Antibody substitutions against a bacterial ACT domain protein

The target is an amino acid-binding ACT domain protein from Oscillospiraceae: MTIKQLSIFVENKPGRMSDVTHTLKDGNINIRAITTADSSDFGILRLIVDDTDKAIECLKKADYLVKMTNVIAVTAEDKPGGMAAIMKTLYKANISVEYMYSAFLNPSDVTACLILRVDSNENAIEALTDAGFKLLSADDLAKF

The starting binder is an antibody Fv: VH: QITLKESGPTLVKPTQTLTLTCTFSGFNRRTEYYRMSWIRQPPGKALEWLASIMSDDDSYYNPSLKSRLTVTKDTSKNQVVLTMTNMDPVDTATYYCARLIPFKGLYWGQGTLVTVSS VL: DIQMTQSPSSLSTSVGDRVTITCRASQDISSFLAWYQQKPGKAPKLLIYDASKLESGVASRFSGSGSGTDFTFTISSLQPEDVATYFCQQLLIETQTFGQGTKLEIK

In silico complex, binder last:
């Protein structure tokens, strides 16, 4: 089970990242997780949103170049060692993590969410599910 | 200044597998996002996109050639590698490595001519 | 896939003349289009990006216009060093497609 990440490519100019978030605000799109990637020549904004199709429509209408990537959303207890258990599970399954970032998708303080880009979604889903971790769906993200 | 250099054989016999390496340098950041494409041009003919690969492991292939192509990366060596199986004389072309800046376009290496003949 | 149809396929004209080359996309690509110059035996060189923006170091006699499906590349006053093949490329989707090229010669 995967979710959609949006990647938005922007010029390395002041205010361009803020313009993207403003476009999403005008479209009534909630950002569930956000991170950036390093590039010398341009900025990459990575987003998890509550309504992917609506967000794509709003961003394309504003002439942004948008790419979708399948990523994994896994929950962990928001306590010391919670995220480490996820990383240990992936390491033991010989799964390479390309990048990751976190968000709080549940208003409860007892859970945290980790967004994972991995070399094999199928293998990672199997390993995490076998270890007893809960994976979030697109429907789960829409409820927050 | 980012530079791209294609390397590999210049002569290949029919049915053999072609392996080309693109070595790049000059990135200003330690963890650079990049997108690299392989594109070929038969003598006097149009450009044909073969494959692309991203630093975060997405790859895309020309659907008409997908069964013959594999693109891989080794980011620690600043390399991307194209493998093309079952070469035929019609595959004789200049092969280019090019870096894509998504909203701009391609910045090309010098290219390498690969001749496929007996 | 997005097909790019470029015309004319070749053009022969005089130094100082205005040159116009067109490119049509099979679907709306907004402004995500680039123009390249390729001199014989050389790699292509980016001239115009985002349909109309001039790449750094490119002469001001080169220009581009259009949006959606119809795009135009112009050389305002042809110079001898502009003899080359010119082609467009869409940048909207990951399957990269190019126009077939326009070979430009001087009479």
């Amino acid at each position: 089970m995967t979710i959609k990440q949006l990647s938005i490519f922007v010029e390395n100019k002041p205010g361009r990242m803020s313009d993207v978030t403003h476009t999403l605000k005008d479209g009534n799109i909630n950002i569930r997780a956000i991170t950036t990637a390093d590039s010398s020549d341009f900025g990459i904004l990575r987003l998890i949103v509550d309504d992917t199709d609506k967000a794509i429509e709003c961003l394309k209408k504003a002439d942004y170049l948008v790419k979708m990537t399948n990523v994994i959303a896994v929950t962990a207890e928001d306590k010391p060692g919670g995220m480490a258990a996820i990383m240990k599970t992936l390491y033991k399954a010989n799964i390479s993590v390309e990048y990751m970032y976190s968000a709080f998708l549940n208003p409860s303080d007892v859970t945290a969410c980790l967004i994972l880009r991995v070399d094999s979604n199928e293998n990672a889903i199997e390993a995490l599910t076998d270890a007893g971790f809960k994976l979030l769906s697109a429907d789960d993200l829409a409820k927050f | 200044q980012i530079t791209l250099k294609e390397s590999g054989p210049t002569l290949v016999k029919p049915t053999q597998t072609l392996t080309l390496t693109c070595t790049f340098s000059g990135f200003n950041r330690r963890t650079e996002y990049y997108r690299m494409s392989w594109i070929r041009q038969p003598p006097g003919k149009a450009l044909e996109w073969l494959a692309s690969i991203m630093s975060d492991d997405d790859s895309y292939y020309n659907p008409s050639l997908k069964s013959r192509l594999t693109v891989t990366k080794d980011t620690s060596k600043n390399q991307v590698v194209l493998t093309m199986t079952n070469m035929d004389p019609v595959d004789t072309a200049t092969y280019y490595c090019a870096r894509l800046i998504p909203f701009k376009g391609l910045y090309w290496g010098q290219g390498t001519l690969v001749t496929v003949s007996s | 896939d997005i097909q790019m149809t470029q015309s004319p396929s070749s053009l022969s004209t005089s130094v100082g003349d205005r040159v116009t080359i067109t490119c049509r996309a099979s679907q709306d690509i907004s402004s995500f289009l680039a123009w390249y110059q390729q001199k014989p035996g050389k790699a292509p060189k980016l001239l115009i990006y985002d349909a109309s923006k001039l790449e750094s170091g490119v002469a001001s006699r080169f220009s581009g216009s259009g949006s959606g499906t119809d795009f135009t590349f112009t050389i305002s006053s042809l110079q001898p060093e502009d003899v080359a093949t010119y082609f467009c490329q869409q940048l909207l989707i990951e399957t990269q497609t190019f126009g077939q090229g326009t070979k430009l010669e001087i009479k």

Binder residues are marked HC (heavy chain) or LC (light chain), unmarked residues are the target's, and each chain is numbered sequentially. All structures and binding effects here are predicted by computation, not measured.

The site spans several strands and their loops. It offers hydrophobic side chains (F9, V10, F42, I44, L65), basic ones (R46, K67, R117) and acidic ones (E11, D41, D63, E98, D119). At the start, HC Y33 and CDR-H3 cover F9 and F42, aspartates in CDR-H2 meet the basic residues, and CDR-L1 lies against D63 and L65. Each candidate is made from the running best and compared with it.

1. Does HC F103L make this binder stickier to the target? Yes, it is predicted to be stickier, and it becomes the running best. In CDR-H3, the phenylalanine lies against F9, V10, E11 and F42. Leucine keeps the first three and trades F42 for L65, so a smaller, branched hydrophobe may fit this patch better. Elsewhere, LC K53 gains a salt bridge to E11, LC F32 reaches Y64 and HC D57 meets T69, while HC R99 loses its bridge to D41.

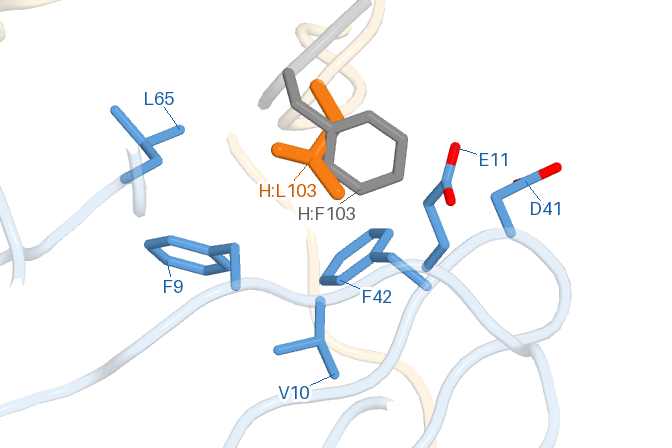
HC F103L is shown with F9, V10, E11, F42 and L65, with the old side chain gray, the new one orange and target residues blue. Dashes in these pictures mark polar contacts in a single prediction; only those that persist from model to model count as bonds in the text.

2. Is binding to the target diminished in the HC R35G/L106M variant? Yes, predicted binding is greatly diminished, and the running best stays. Neither HC R35 in CDR-H1 nor HC L106 in CDR-H3 has a steady target contact beforehand, so contacts do not explain why the variant cannot be placed reliably. Glycine may remove support for the binding loops, but the substitutions are not separated.

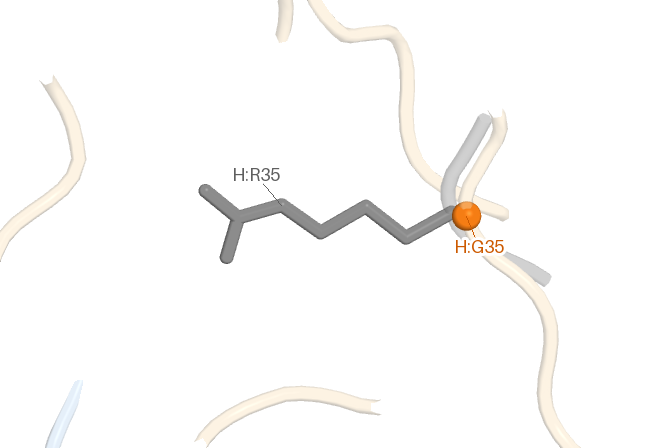
HC R35G is shown with the variant laid onto the earlier pose.

3. Could LC L91F give the binder a tighter hold on the target? No, the modelled hold is looser, so leucine stays. At this CDR-L3 position, both side chains only graze L65. The ring adds bulk without a new contact and may crowd neighboring binder residues.

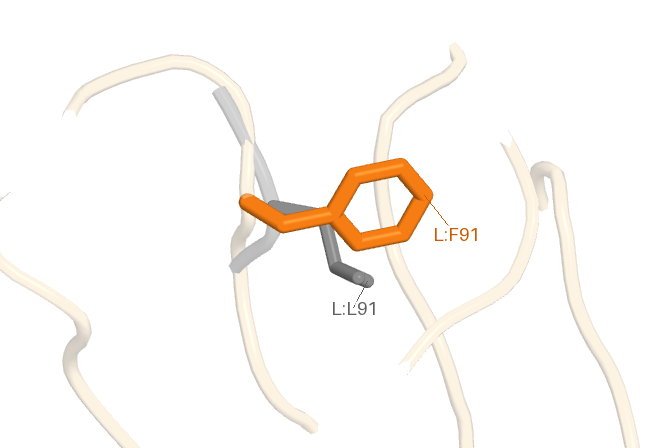
LC L91F is shown in close-up.

4. Does HC D56E make the binder stickier? No, it is predicted to be far less sticky and is set aside. The CDR-H2 aspartate forms a salt bridge with R46, rests against Y99 and hydrogen-bonds through its backbone to R117. With glutamate, no dependable bound arrangement emerges. The charge is unchanged, which suggests that the site has little room for an extra methylene.

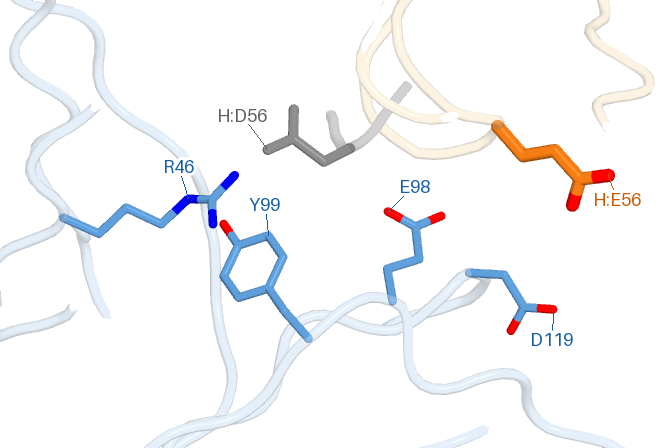
HC D56E is overlaid on the earlier pose beside R46, E98, Y99 and D119.

5. Is binding diminished in the HC I101L/L103I variant? Yes, computed binding falls sharply, and neither substitution is kept. In CDR-H3, HC I101 sits against D41 and F42, while HC L103 covers F9, V10, E11 and L65. After the swap, the binder's placement is uncertain. Leucine and isoleucine differ only in branching, so shape probably matters at one or both positions.

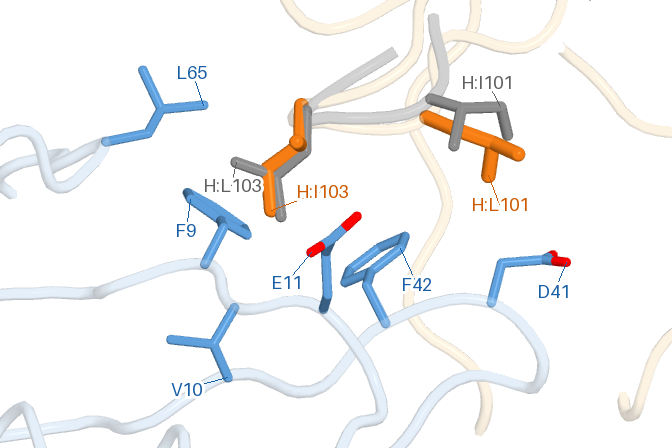
HC I101L/L103I is shown with F9, V10, E11, D41, F42 and L65.

6. Could HC Y33A tighten the hold? No, a much looser hold is predicted, and tyrosine stays. Its ring extends from CDR-H1 onto F9, F42 and I44, whereas the alanine variant finds no convincing position on the target. A methyl group is probably too small to cover this hydrophobic patch.

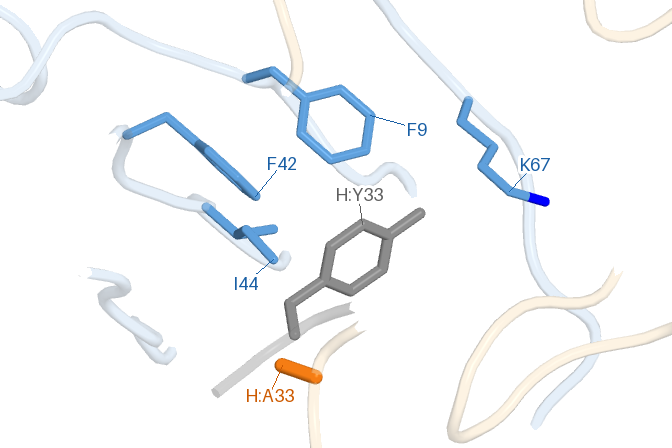
HC Y33A is overlaid on the earlier pose with F9, F42, I44 and K67.

7. Does HC D57N/L106M make the binder stickier? Yes, it is modelled as stickier, and both substitutions enter the running best. In CDR-H2, HC D57 has salt bridges to K67 and R117 and a hydrogen bond to T69. Asparagine instead rests on D119 and hydrogen-bonds to its backbone. HC D56 and HC D58 take over K67, although HC D56 lets go of R46 and Y99. A neutral amide may ease repulsion within a run of three aspartates, but neither substitution is tested alone. HC M106, like the leucine, makes no lasting target contact, and its presence here points to HC R35G as the likelier problem in candidate 2.

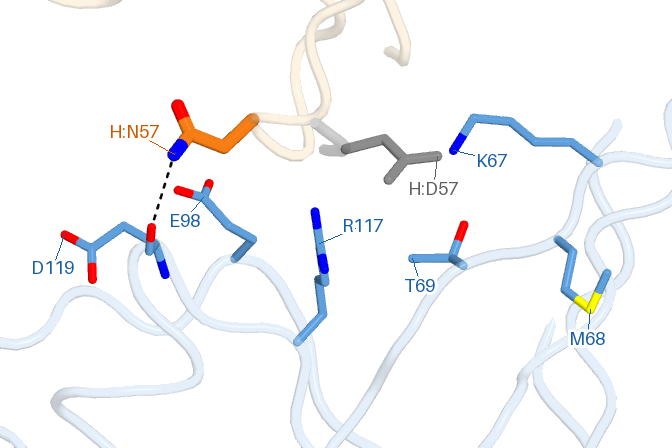
HC D57N is shown with K67, T69, E98, R117 and D119.

8. Is binding diminished in the HC E32L/N57L variant? Yes, it is expected to be greatly diminished, and the pair is dropped. HC E32 in CDR-H1 touches S39 and hydrogen-bonds to the backbone of S40, while HC N57 bonds to that of D119. The variant has no trustworthy bound structure. Leucine side chains can make neither bond, so one or both positions may need a polar group.

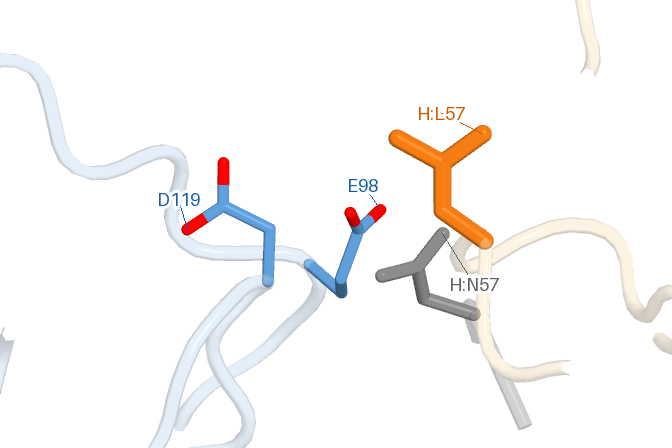
HC N57L is overlaid on the earlier pose near E98 and D119.

9. Could HC M54D give a tighter hold? Yes, the predicted hold is tighter, making this the running best. The CDR-H2 methionine only brushes K67, whereas aspartate forms a salt bridge with it, the likely source of the gain. HC D56 also gains a hydrogen bond to Y99 and HC D58 one to T69, while HC E32 loses its bond to the S40 backbone.

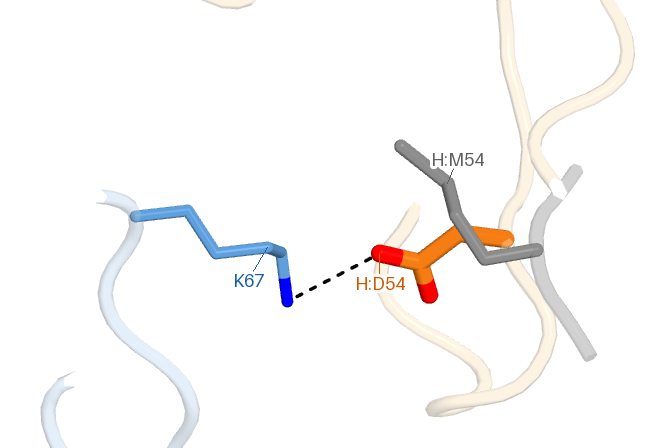
HC M54D is shown with K67.

10. Does HC D56R/L103I make the binder stickier? No, it is computed to be far less sticky and is not kept. In the running best, HC D56 bridges R46 and K67 and hydrogen-bonds to T69 and Y99, while HC L103 covers the patch around F9. The variant cannot be positioned with confidence. A long, positive arginine is plausibly repelled by R46 and K67, though the isoleucine may contribute.

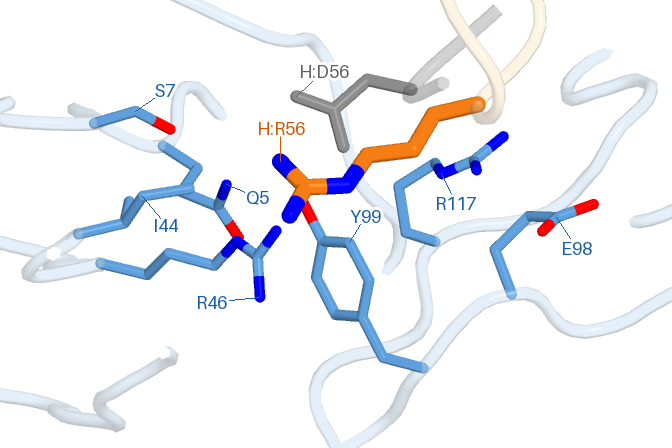
HC D56R is overlaid on the earlier pose with I44, R46, E98, Y99 and R117.

11. Is binding diminished in the HC D56T variant? Yes, predicted binding drops steeply, so aspartate stays. Threonine lies against T69 and R117 but loses the salt bridges to R46 and K67, along with the aspartate's hydrogen bonds. A new bond from HC Y60 to K67 apparently cannot compensate. With the glutamate and arginine results, this suggests that the position needs both negative charge and short reach.

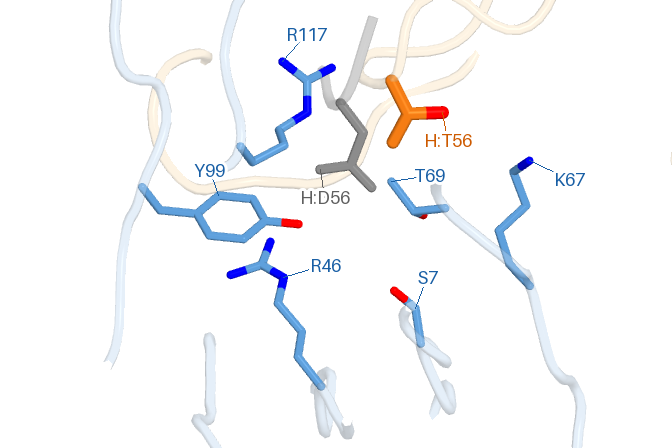
HC D56T is shown with R46, K67, T69, Y99 and R117.

12. Could HC L103I/LC E94Y tighten the hold? No, the modelled hold is looser, and the running best stands. Isoleucine keeps F9 and E11 but exchanges V10 and L65 for F42. In CDR-L3, LC E94 skims V66, K67 and M68, while tyrosine makes no consistent contact. Either change could be responsible. Because isoleucine still reaches the target here, its partner substitutions probably contribute to the larger losses in candidates 5 and 10.

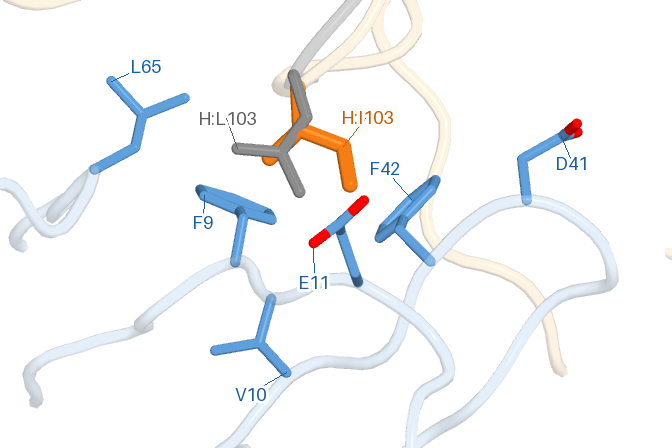
HC L103I is shown with F9, V10, E11, F42 and L65.

13. Does HC R35D/S55D make the binder stickier? No, it is predicted to be less sticky, and neither substitution is kept. HC R35 lightly touches F9 and K67, and HC S55 in CDR-H2 just reaches E98. Neither aspartate finds a steady partner, although HC E32 gains a hydrogen bond to S39. Unpaired charges at the edge of the interface may be costly.

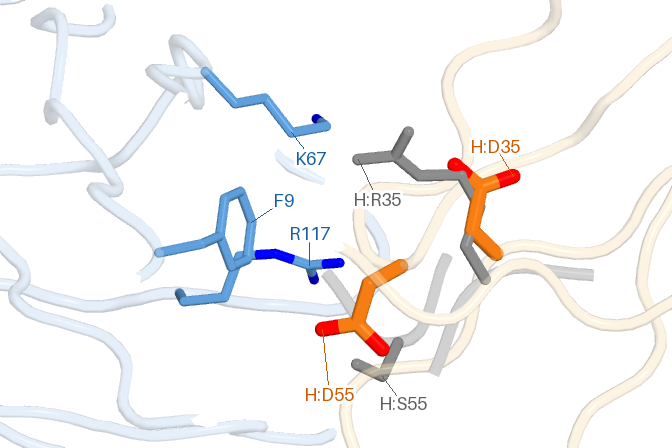
HC R35D/S55D is shown with F9, K67 and R117.

14. Is binding diminished in the HC R35K/Y60R variant? Yes, computed binding is diminished, and the pair is set aside. Lysine loses the faint contacts of HC R35. In CDR-H2, HC Y60 brushes K67 and M68, while arginine brushes only M68. Such marginal contacts explain little, though added positive charge near K67 may be unfavorable.

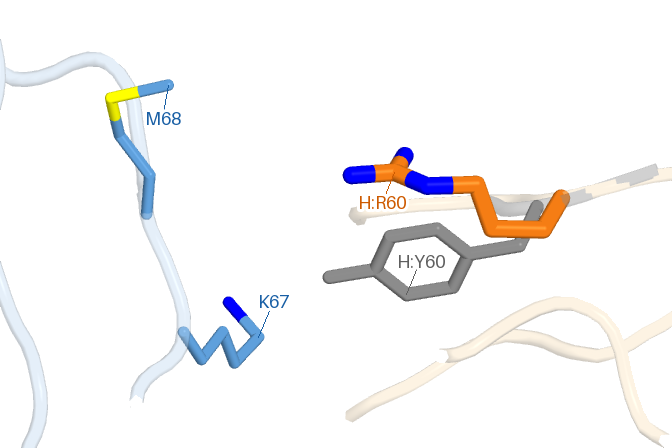
HC Y60R is shown with K67 and M68.

15. Could HC S55D alone give a tighter hold? No, a looser hold is predicted, and serine stays. The light touch on E98 disappears with no steady replacement, although HC E32 gains hydrogen bonds to S39 and S40. Repulsion from E98 or the neighboring binder aspartates is a plausible cause, and could also account for candidate 13.

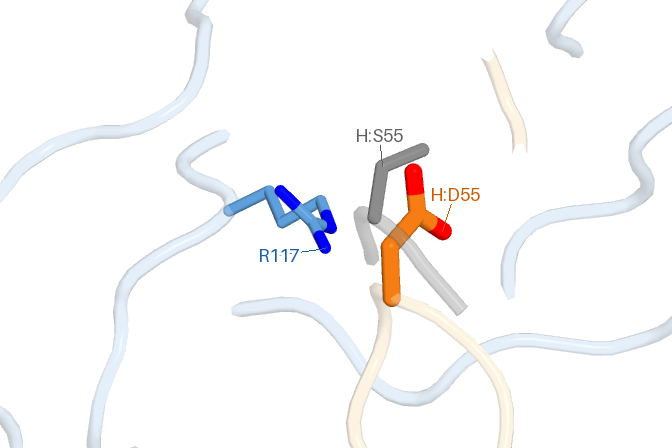
HC S55D is shown with R117.

The best design overall is candidate 9, which carries HC M54D/D57N/F103L/L106M and is predicted to bind far better than the start, with a confidently modelled interface: VH: QITLKESGPTLVKPTQTLTLTCTFSGFNRRTEYYRMSWIRQPPGKALEWLASIDSDNDSYYNPSLKSRLTVTKDTSKNQVVLTMTNMDPVDTATYYCARLIPLKGMYWGQGTLVTVSS VL: DIQMTQSPSSLSTSVGDRVTITCRASQDISSFLAWYQQKPGKAPKLLIYDASKLESGVASRFSGSGSGTDFTFTISSLQPEDVATYFCQQLLIETQTFGQGTKLEIK

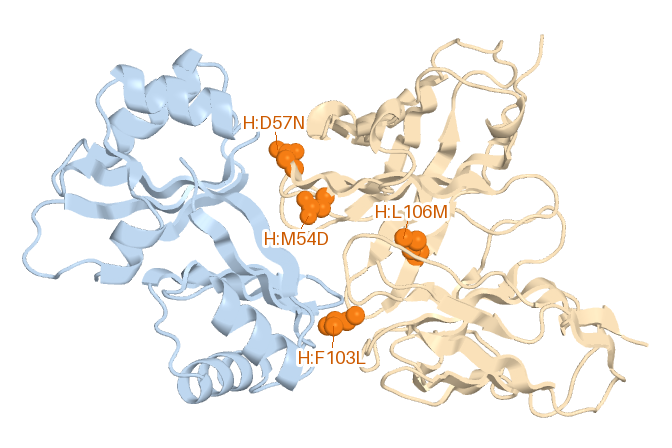
The final complex is shown with the target pale blue, the binder pale orange and the side chains that differ from the start as orange spheres.

Against this target, the predictions favor closely fitted hydrophobic side chains over F9, F42, I44 and L65: an aromatic ring at HC Y33, with HC I101, HC P102 and leucine at HC 103. On the basic side, they favor aspartates at HC 54, HC 56 and HC 58 around K67, with HC D56 also reaching R46. Between those acids, neutral polar residues fare best, namely HC S55 and, less certainly, HC N57. HC K104 and LC K53 pair with D41 and E11 respectively, while LC S30 and LC F32 hold the loop from D63 to L65.

The predictions disfavor removing the HC Y33 ring, lengthening or neutralizing HC D56, adding an acid at HC 55 and placing phenylalanine at LC 91. On the weaker evidence of paired substitutions, they also favor keeping HC R35, preserving the branching at HC 101 and HC 103, and avoiding leucines at HC 32 and HC 57 together.